Student: The target is large ribosomal subunit protein mL49 from Tuber: MLPTTNCYIVQRKIEPLPYFVHRTENNNFPVYQEYKAGGNKLQTRIRRVEGNLQFLRDQIESALRMEKGQVKISSLAGHVIVKGRRRDEIVRFLSDLGF

The starting antibody Fv, numbered sequentially along its heavy (H:) and light (L:) chains, is: VH: QVQLQQSGAELVKPGASVKLSCKASGYTSPSNTIYWVKQRPGQGLEWIGEIDMDKGKTNFNEKFKSKATLTVDKSSSTAYMQLSSLTSEDSAVYYCTRKKILSYWGQGTLVTVSA VL: DIQMTQSPASLSVSVGETVTITCRASENILNLVAWYQQKQGKSPQLLVYAASNLGDGVPSRFSGSGSGTQYSLKINSLQSEDFGSYYCQHYSVFQITFGGGTKLEIK

Co-folded model of the target and the binder:
Amino acid sequence: MLPTTNCYIVQRKIEPLPYFVHRTENNNFPVYQEYKAGGNKLQTRIRRVEGNLQFLRDQIESALRMEKGQVKISSLAGHVIVKGRRRDEIVRFLSDLGF
Amino acid sequence: QVQLQQSGAELVKPGASVKLSCKASGYTSPSNTIYWVKQRPGQGLEWIGEIDMDKGKTNFNEKFKSKATLTVDKSSSTAYMQLSSLTSEDSAVYYCTRKKILSYWGQGTLVTVSA
Amino acid sequence: DIQMTQSPASLSVSVGETVTITCRASENILNLVAWYQQKQGKSPQLLVYAASNLGDGVPSRFSGSGSGTQYSLKINSLQSEDFGSYYCQHYSVFQITFGGGTKLEIK
Repeated sequence: MLPTTNCYIVQRKIEPLPYFVHRTENNNFPVYQEYKAGGNKLQTRIRRVEGNLQFLRDQIESALRMEKGQVKISSLAGHVIVKGRRRDEIVRFLSDLGF
Repeated sequence: QVQLQQSGAELVKPGASVKLSCKASGYTSPSNTIYWVKQRPGQGLEWIGEIDMDKGKTNFNEKFKSKATLTVDKSSSTAYMQLSSLTSEDSAVYYCTRKKILSYWGQGTLVTVSA
Repeated sequence: DIQMTQSPASLSVSVGETVTITCRASENILNLVAWYQQKQGKSPQLLVYAASNLGDGVPSRFSGSGSGTQYSLKINSLQSEDFGSYYCQHYSVFQITFGGGTKLEIK
């Protein structure tokens, strides 16, 4: 609803990247370490992602030298899910991009 | 706010070692990694390596892995780089930086290797 | 490893001219590019990050652009204080790669 009226068409190259990661109310990166059922599969979730989640996924795959399929998207929730314990690396990555 | 203060110029002989320092002060960032960069006179920039100030974990450019040793004194917020077996090719300005792309750069340390 | 090929290596221009410096990456680097200015005798200073974001306090006559494998830094209406060297940089979690540099000389 609101995203279709405000940004998509008007600011296609106003934002430096085709996505944005919003910080939390406490000004923290919305990056969380999680465990899947059974506790033997770790993943890291980036929340509050607006825009082209595929671009962010591709950047993370490249920057962290991850294999195809190790970074997934939850488009409905606006999340990017990264296999493994990657919180510190992802926070550094986002900080280096100016988020 | 963030400042990186590097140690003073060094005049050293071939075959010796030198230890350069980089003291970080000011605003604490979520990323606490110090990066080291070499620049020979009249030449471009080369990344040497990096050290995590909290855990001491290092990553190196393979070219420098046998030349440089990175350490940290967490209590003084100081990173160190030791350069060993010095030759004239090691004569350069050495910079420390913080954050890869929102960089805060030290003033540089000139190392001159002279017989 | 990713290679960054920067051109031109040097450029002699007059105040008021528009300058474009380019970097070509050996593979798609997804806008993970920064640009630096280094005045003689000084530390490098950040100009642009994430391919197109201006650093704090950087004059608006500087701009970055590009995507995929090709990226550019543009300086509109060159000022006398803009002479010096310029470097592109690709960055990842594992390493930093600089372009070879461009020396900008004022005619």

All structures and effects here come from computation, not experiment.

What do H:S31I and L:Q95S do to the strength of the complex?

Tutor: Nothing notable is predicted. H:S31 in CDR-H1 rests against the target's R92, which isoleucine only grazes. In CDR-L3, serine loses the hydrogen bond from L:Q95 to the target's R65. Neither contact seems essential.

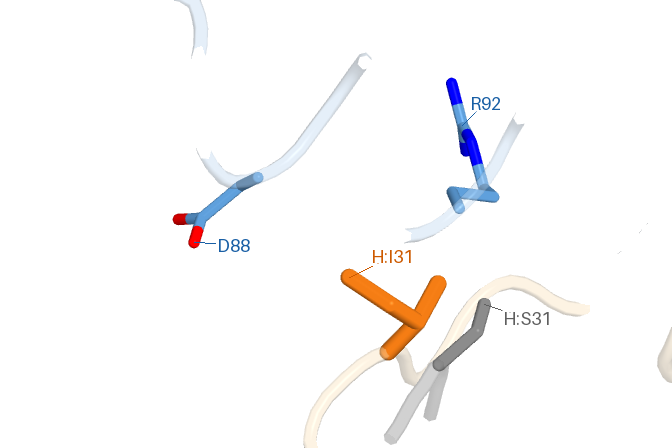
H:S31I near target D88 and R92, with the old side chain gray, the new one orange and the target blue. The close-ups each come from a single predicted structure, whose polar contacts are dashed; the discussion ignores those that don't recur across predictions.

Student: How does predicted affinity change with H:K55P and L:A50I?

Tutor: It falls. Proline removes a faint contact between CDR-H2 and D88. Isoleucine in CDR-L2 presses on L17 and L97, which alanine only skims, but neighboring L:Y49 loses L97. H:D52 gains a salt bridge to R92 while H:S31 leaves it. Either mutation could be responsible.

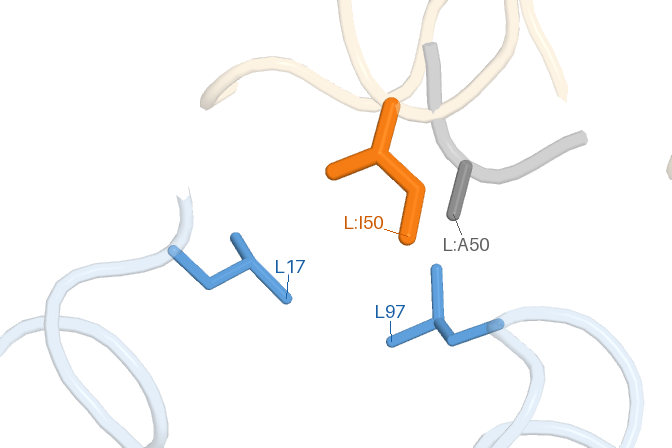
L:A50I with target L17 and L97.

Student: With H:I101T and L:A50L, would the complex be more or less stable?

Tutor: Less stable, by prediction. H:I101 in CDR-H3 lies against D96, and the smaller threonine has no lasting contact. Leucine reaches L17 and L97, but L:Y49 again loses L97, and L:Q95 loses its bond to R65. Bulk at L:50 may simply displace its neighbor.

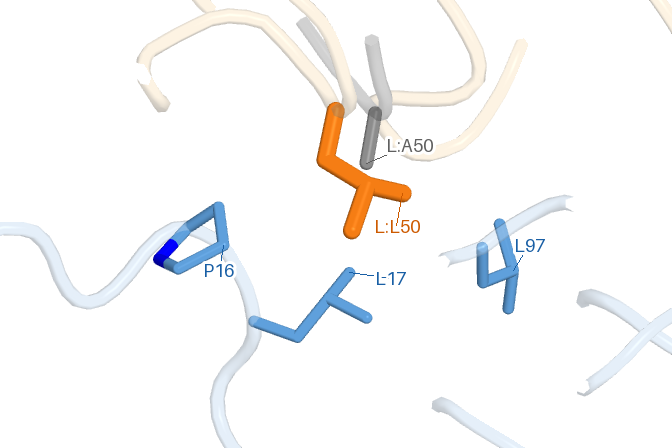
L:A50L with target P16, L17 and L97.

Student: Should I prioritize L:V93T?

Tutor: No, predicted binding falls. L:V93 in CDR-L3 nestles against A63, L64 and E89, with a backbone hydrogen bond to A63. Threonine is similar in shape but polar, and merely brushes S62. L:S92 takes over the backbone bond and L:F94 leaves L64, so the loop appears to settle less snugly.

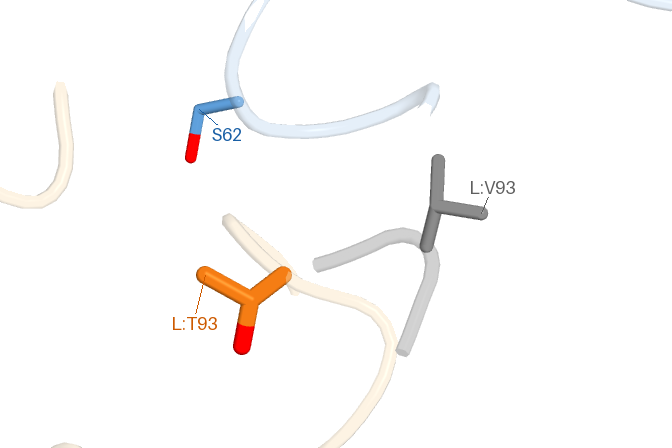
L:V93T near target S62, with the old binder overlaid on the new pose.

Student: Do H:S31V and H:E50L give better affinity than the running best has?

Tutor: No, predicted affinity is about equal. Valine extends the contact at H:31 from R92 to V91 and S95, while leucine gives up the salt bridge from H:E50 in CDR-H2 to R92. The added packing, including some from CDR-L3, may offset that loss.

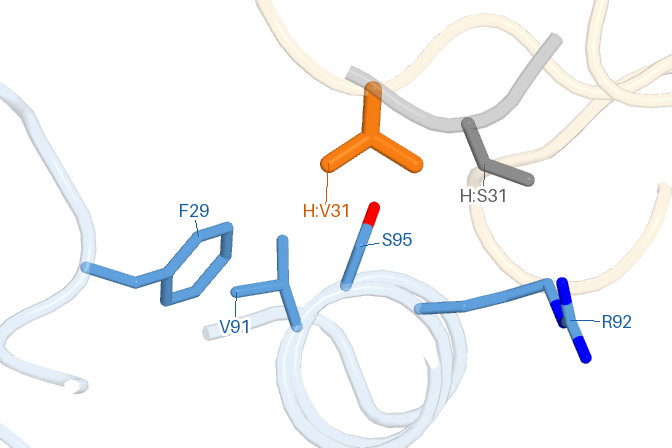
H:S31V with target F29, V91, R92 and S95.

Student: What does L:N31L do to the strength of the complex?

Tutor: It strengthens the modelled complex and becomes the running best. Asparagine at this CDR-L1 position touches F55, while leucine touches both F55 and L17. A nonpolar side chain probably suits the space between those hydrophobic residues better than an amide does.

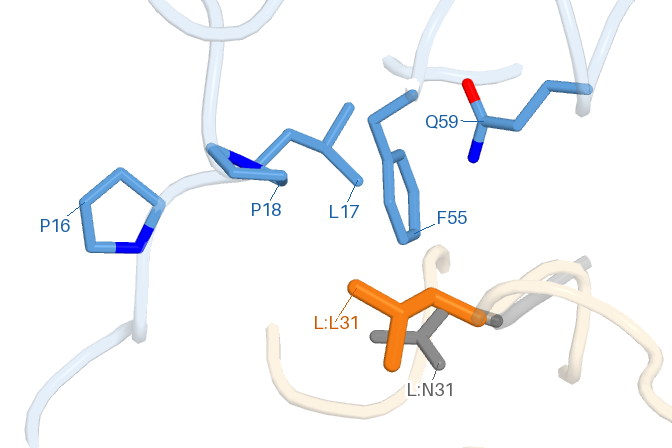
L:N31L with target P16, L17, P18, F55 and Q59.

Student: Describe the change in predicted affinity from H:P30L and H:Y35H.

Tutor: It holds steady, so neither is kept. In CDR-H1, leucine trades proline's contacts with V91 and S95 for F29, and histidine drops tyrosine's marginal contact with R92. This looks like an even exchange.

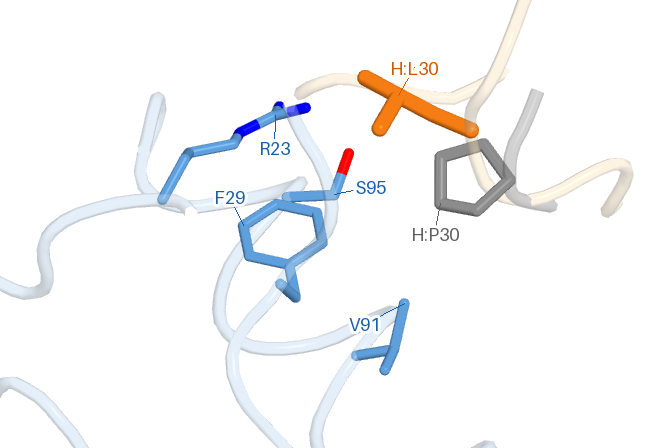
H:P30L with target R23, F29, V91 and S95.

Student: Would H:T33Y and L:L30K make the complex more or less stable?

Tutor: Less stable, the predictions say. Tyrosine leans on R92 but loses threonine's hydrogen bond to it, although H:K99 gains one to S95. Lysine keeps leucine's contacts with F55, D58 and Q59, including the backbone bond to Q59. The lost bond or a charge beside F55 could explain the drop.

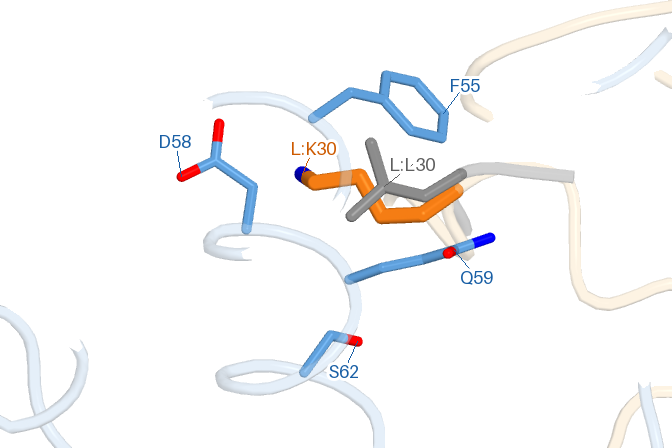
L:L30K with target F55, D58, Q59 and S62.

Student: Are H:K99R and L:S52R worth prioritizing?

Tutor: Not particularly, as predicted binding is unchanged. H:K99 in CDR-H3 hardly reaches D96, whereas arginine forms a salt bridge with it and hydrogen bonds to S95. L:R52 only skims I14, E15 and P16, much as serine skims I14. The contacts don't explain why the new bonds bring no gain.

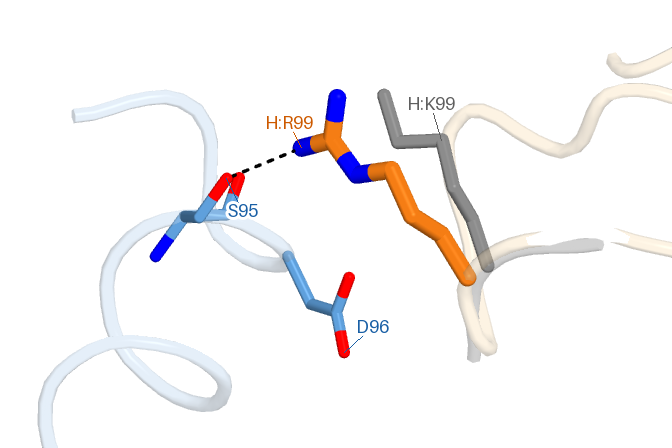
H:K99R with target S95 and D96.

Student: Do L:L30F and L:V93T improve affinity over the running best?

Tutor: Yes, predicted affinity is better, and both carry forward. Phenylalanine keeps leucine's contacts along the F55, D58 and Q59 helix and adds S62. Threonine still touches A63 but loses the backbone bond, L64 and E89.

The binder also shifts. H:K100 forms a salt bridge with D96, L:E27 replaces L:D1 as the partner of R65, and H:Y35 hydrogen bonds to R92, while H:K55 loses its bridge to D88 and L:Y49 leaves L97. L:V93T alone hurts the starting design, so the aromatic ring may drive the gain, or threonine may suit the new pose.

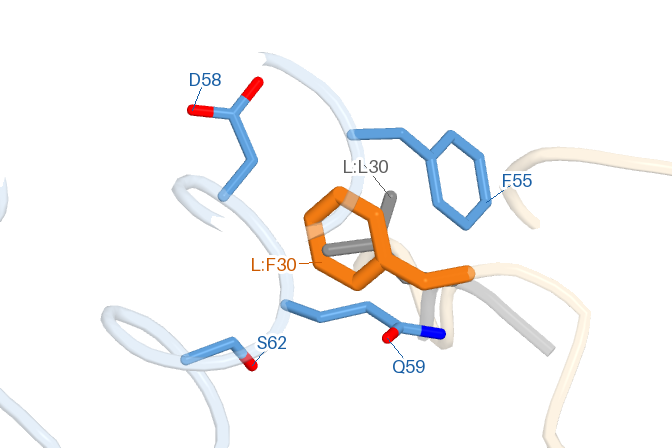
L:L30F with target F55, D58, Q59 and S62.

Student: What do H:Y27K and H:I101R do to the strength of the complex?

Tutor: They strengthen it in the model, giving a new running best. H:27 has no stable target contact with either side chain. H:I101 has none in this pose either, but arginine's long, positive side chain forms a salt bridge with E15. L:L32 also gains E15, and L:F94 gains L64. The arginine is the likelier contributor, though it isn't tested alone.

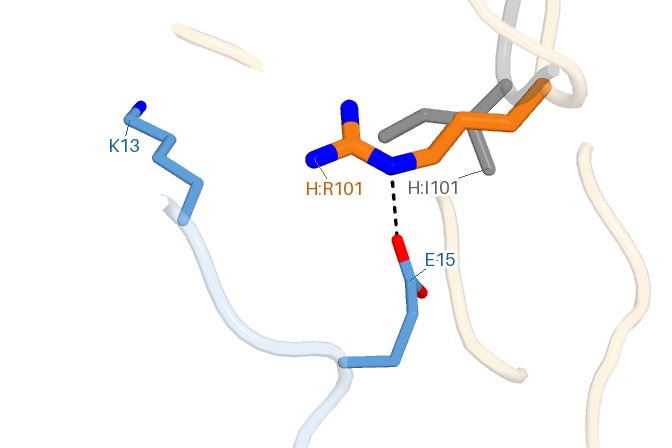
H:I101R near target K13 and E15, with the old binder overlaid on the new pose.

Student: How does predicted affinity respond to H:E50F and H:R101H?

Tutor: It falls. Phenylalanine lies against R92 without glutamate's salt bridge, and histidine, shorter than arginine and mostly neutral, keeps only a hydrogen bond to E15. L:F94 also loses L64 and F93. A new bond from H:T33 to R92 apparently cannot compensate.

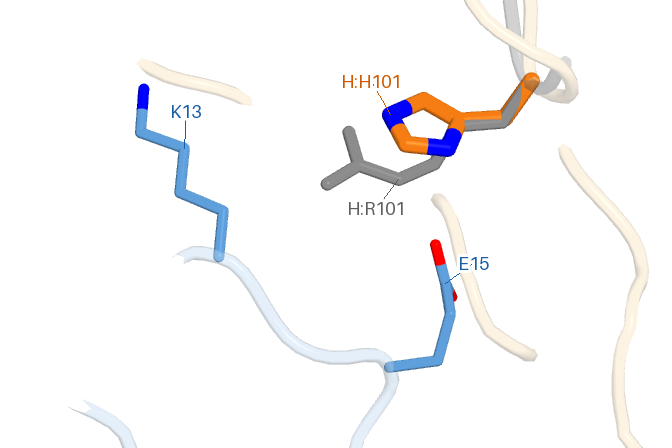
H:R101H with target K13 and E15.

Student: If L:L31Y and L:T93S went in, would the complex be more or less stable?

Tutor: Much less stable, by prediction. Tyrosine keeps F55 but meets P16 instead of L17, and serine retains little of threonine's contact with A63 and R65. L:L32 loses E15 and L17, and H:R101 loses its salt bridge, despite a new bond from L:N53 to the E15 backbone. The larger ring may push that target loop out of place, though serine could share the blame.

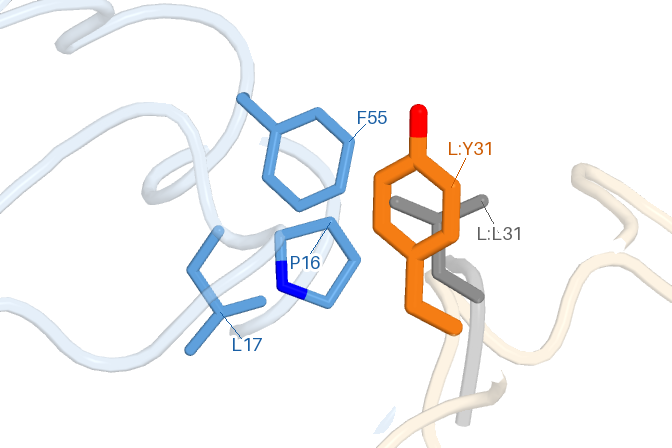
L:L31Y with target P16, L17 and F55.

Student: Should I prioritize L:D56Q and L:F94L?

Tutor: No, expected binding falls. Neutral glutamine loses the salt bridge from L:D56 in CDR-L2 to K13. L:F94 sits against L64, R92 and F93, whereas leucine only grazes A63, perhaps lacking the ring's reach. Both losses could matter.

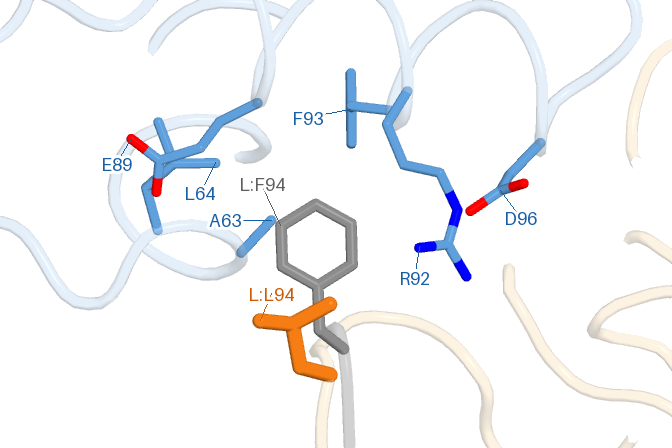
L:F94L with target A63, L64, E89, R92, F93 and D96.

Student: Do L:Y49T and L:A50I give better affinity than the running best has?

Tutor: No, it is predicted to be about equal. Threonine removes the framework tyrosine's light contact with E15 and P16, while isoleucine spreads from P16 onto I14 and L17. H:K99 takes over the D96 salt bridge from H:K100, and H:R101 loses its bridge to E15. The extra packing may balance that loss.

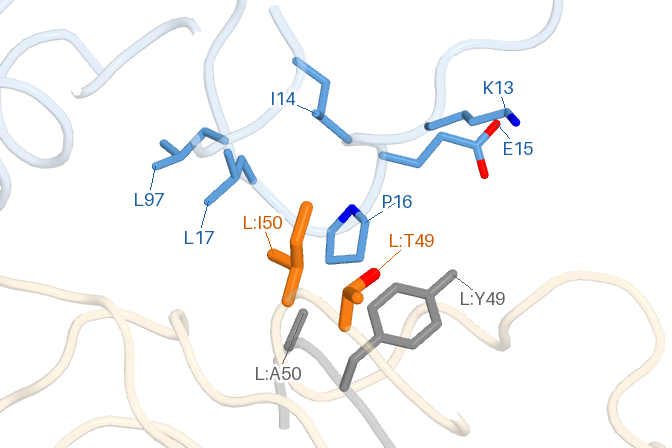
L:A50I and L:Y49T with target K13, I14, E15, P16, L17 and L97.

Student: Which design is best overall?

Tutor: The one carrying H:Y27K, H:I101R, L:L30F, L:N31L and L:V93T. Its predicted binding is far better than the start's, and its modelled interface is confident.

Its sequence is: VH: QVQLQQSGAELVKPGASVKLSCKASGKTSPSNTIYWVKQRPGQGLEWIGEIDMDKGKTNFNEKFKSKATLTVDKSSSTAYMQLSSLTSEDSAVYYCTRKKRLSYWGQGTLVTVSA VL: DIQMTQSPASLSVSVGETVTITCRASENIFLLVAWYQQKQGKSPQLLVYAASNLGDGVPSRFSGSGSGTQYSLKINSLQSEDFGSYYCQHYSTFQITFGGGTKLEIK

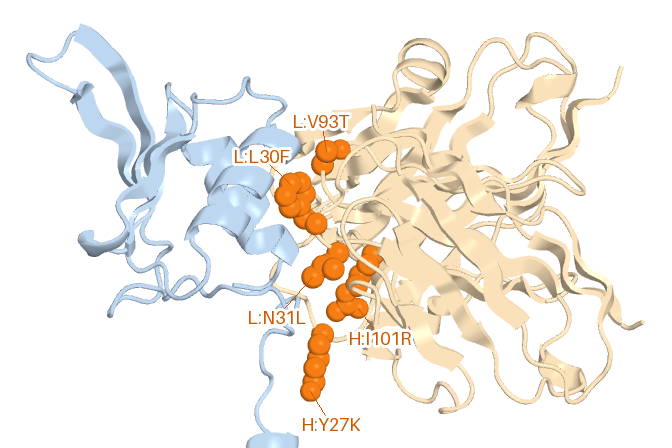
The final complex, with the target pale blue, the binder pale orange and side chains that differ from the start as orange spheres.

Student: What does this target want from a binder?

Tutor: The predictions favor a nonpolar core from the light chain: an aromatic L:30 along the F55 helix, leucine at L:31 between L17 and F55, L:L32 against L17 and L97, and phenylalanine at L:94 against L64, R92 and F93. Around it they favor complementary charges: H:R101 for E15, H:K100 for D96, H:E50 for R92, L:E27 for R65 and L:D56 for K13.

They discourage lysine at L:30, tyrosine at L:31, smaller side chains at L:93 and L:94, and removing charge without adding packing, although that evidence comes from paired mutations. Threonine at L:93 is favored only in combination, and no mutant with extra bulk at L:50 or H:31 improves predicted binding.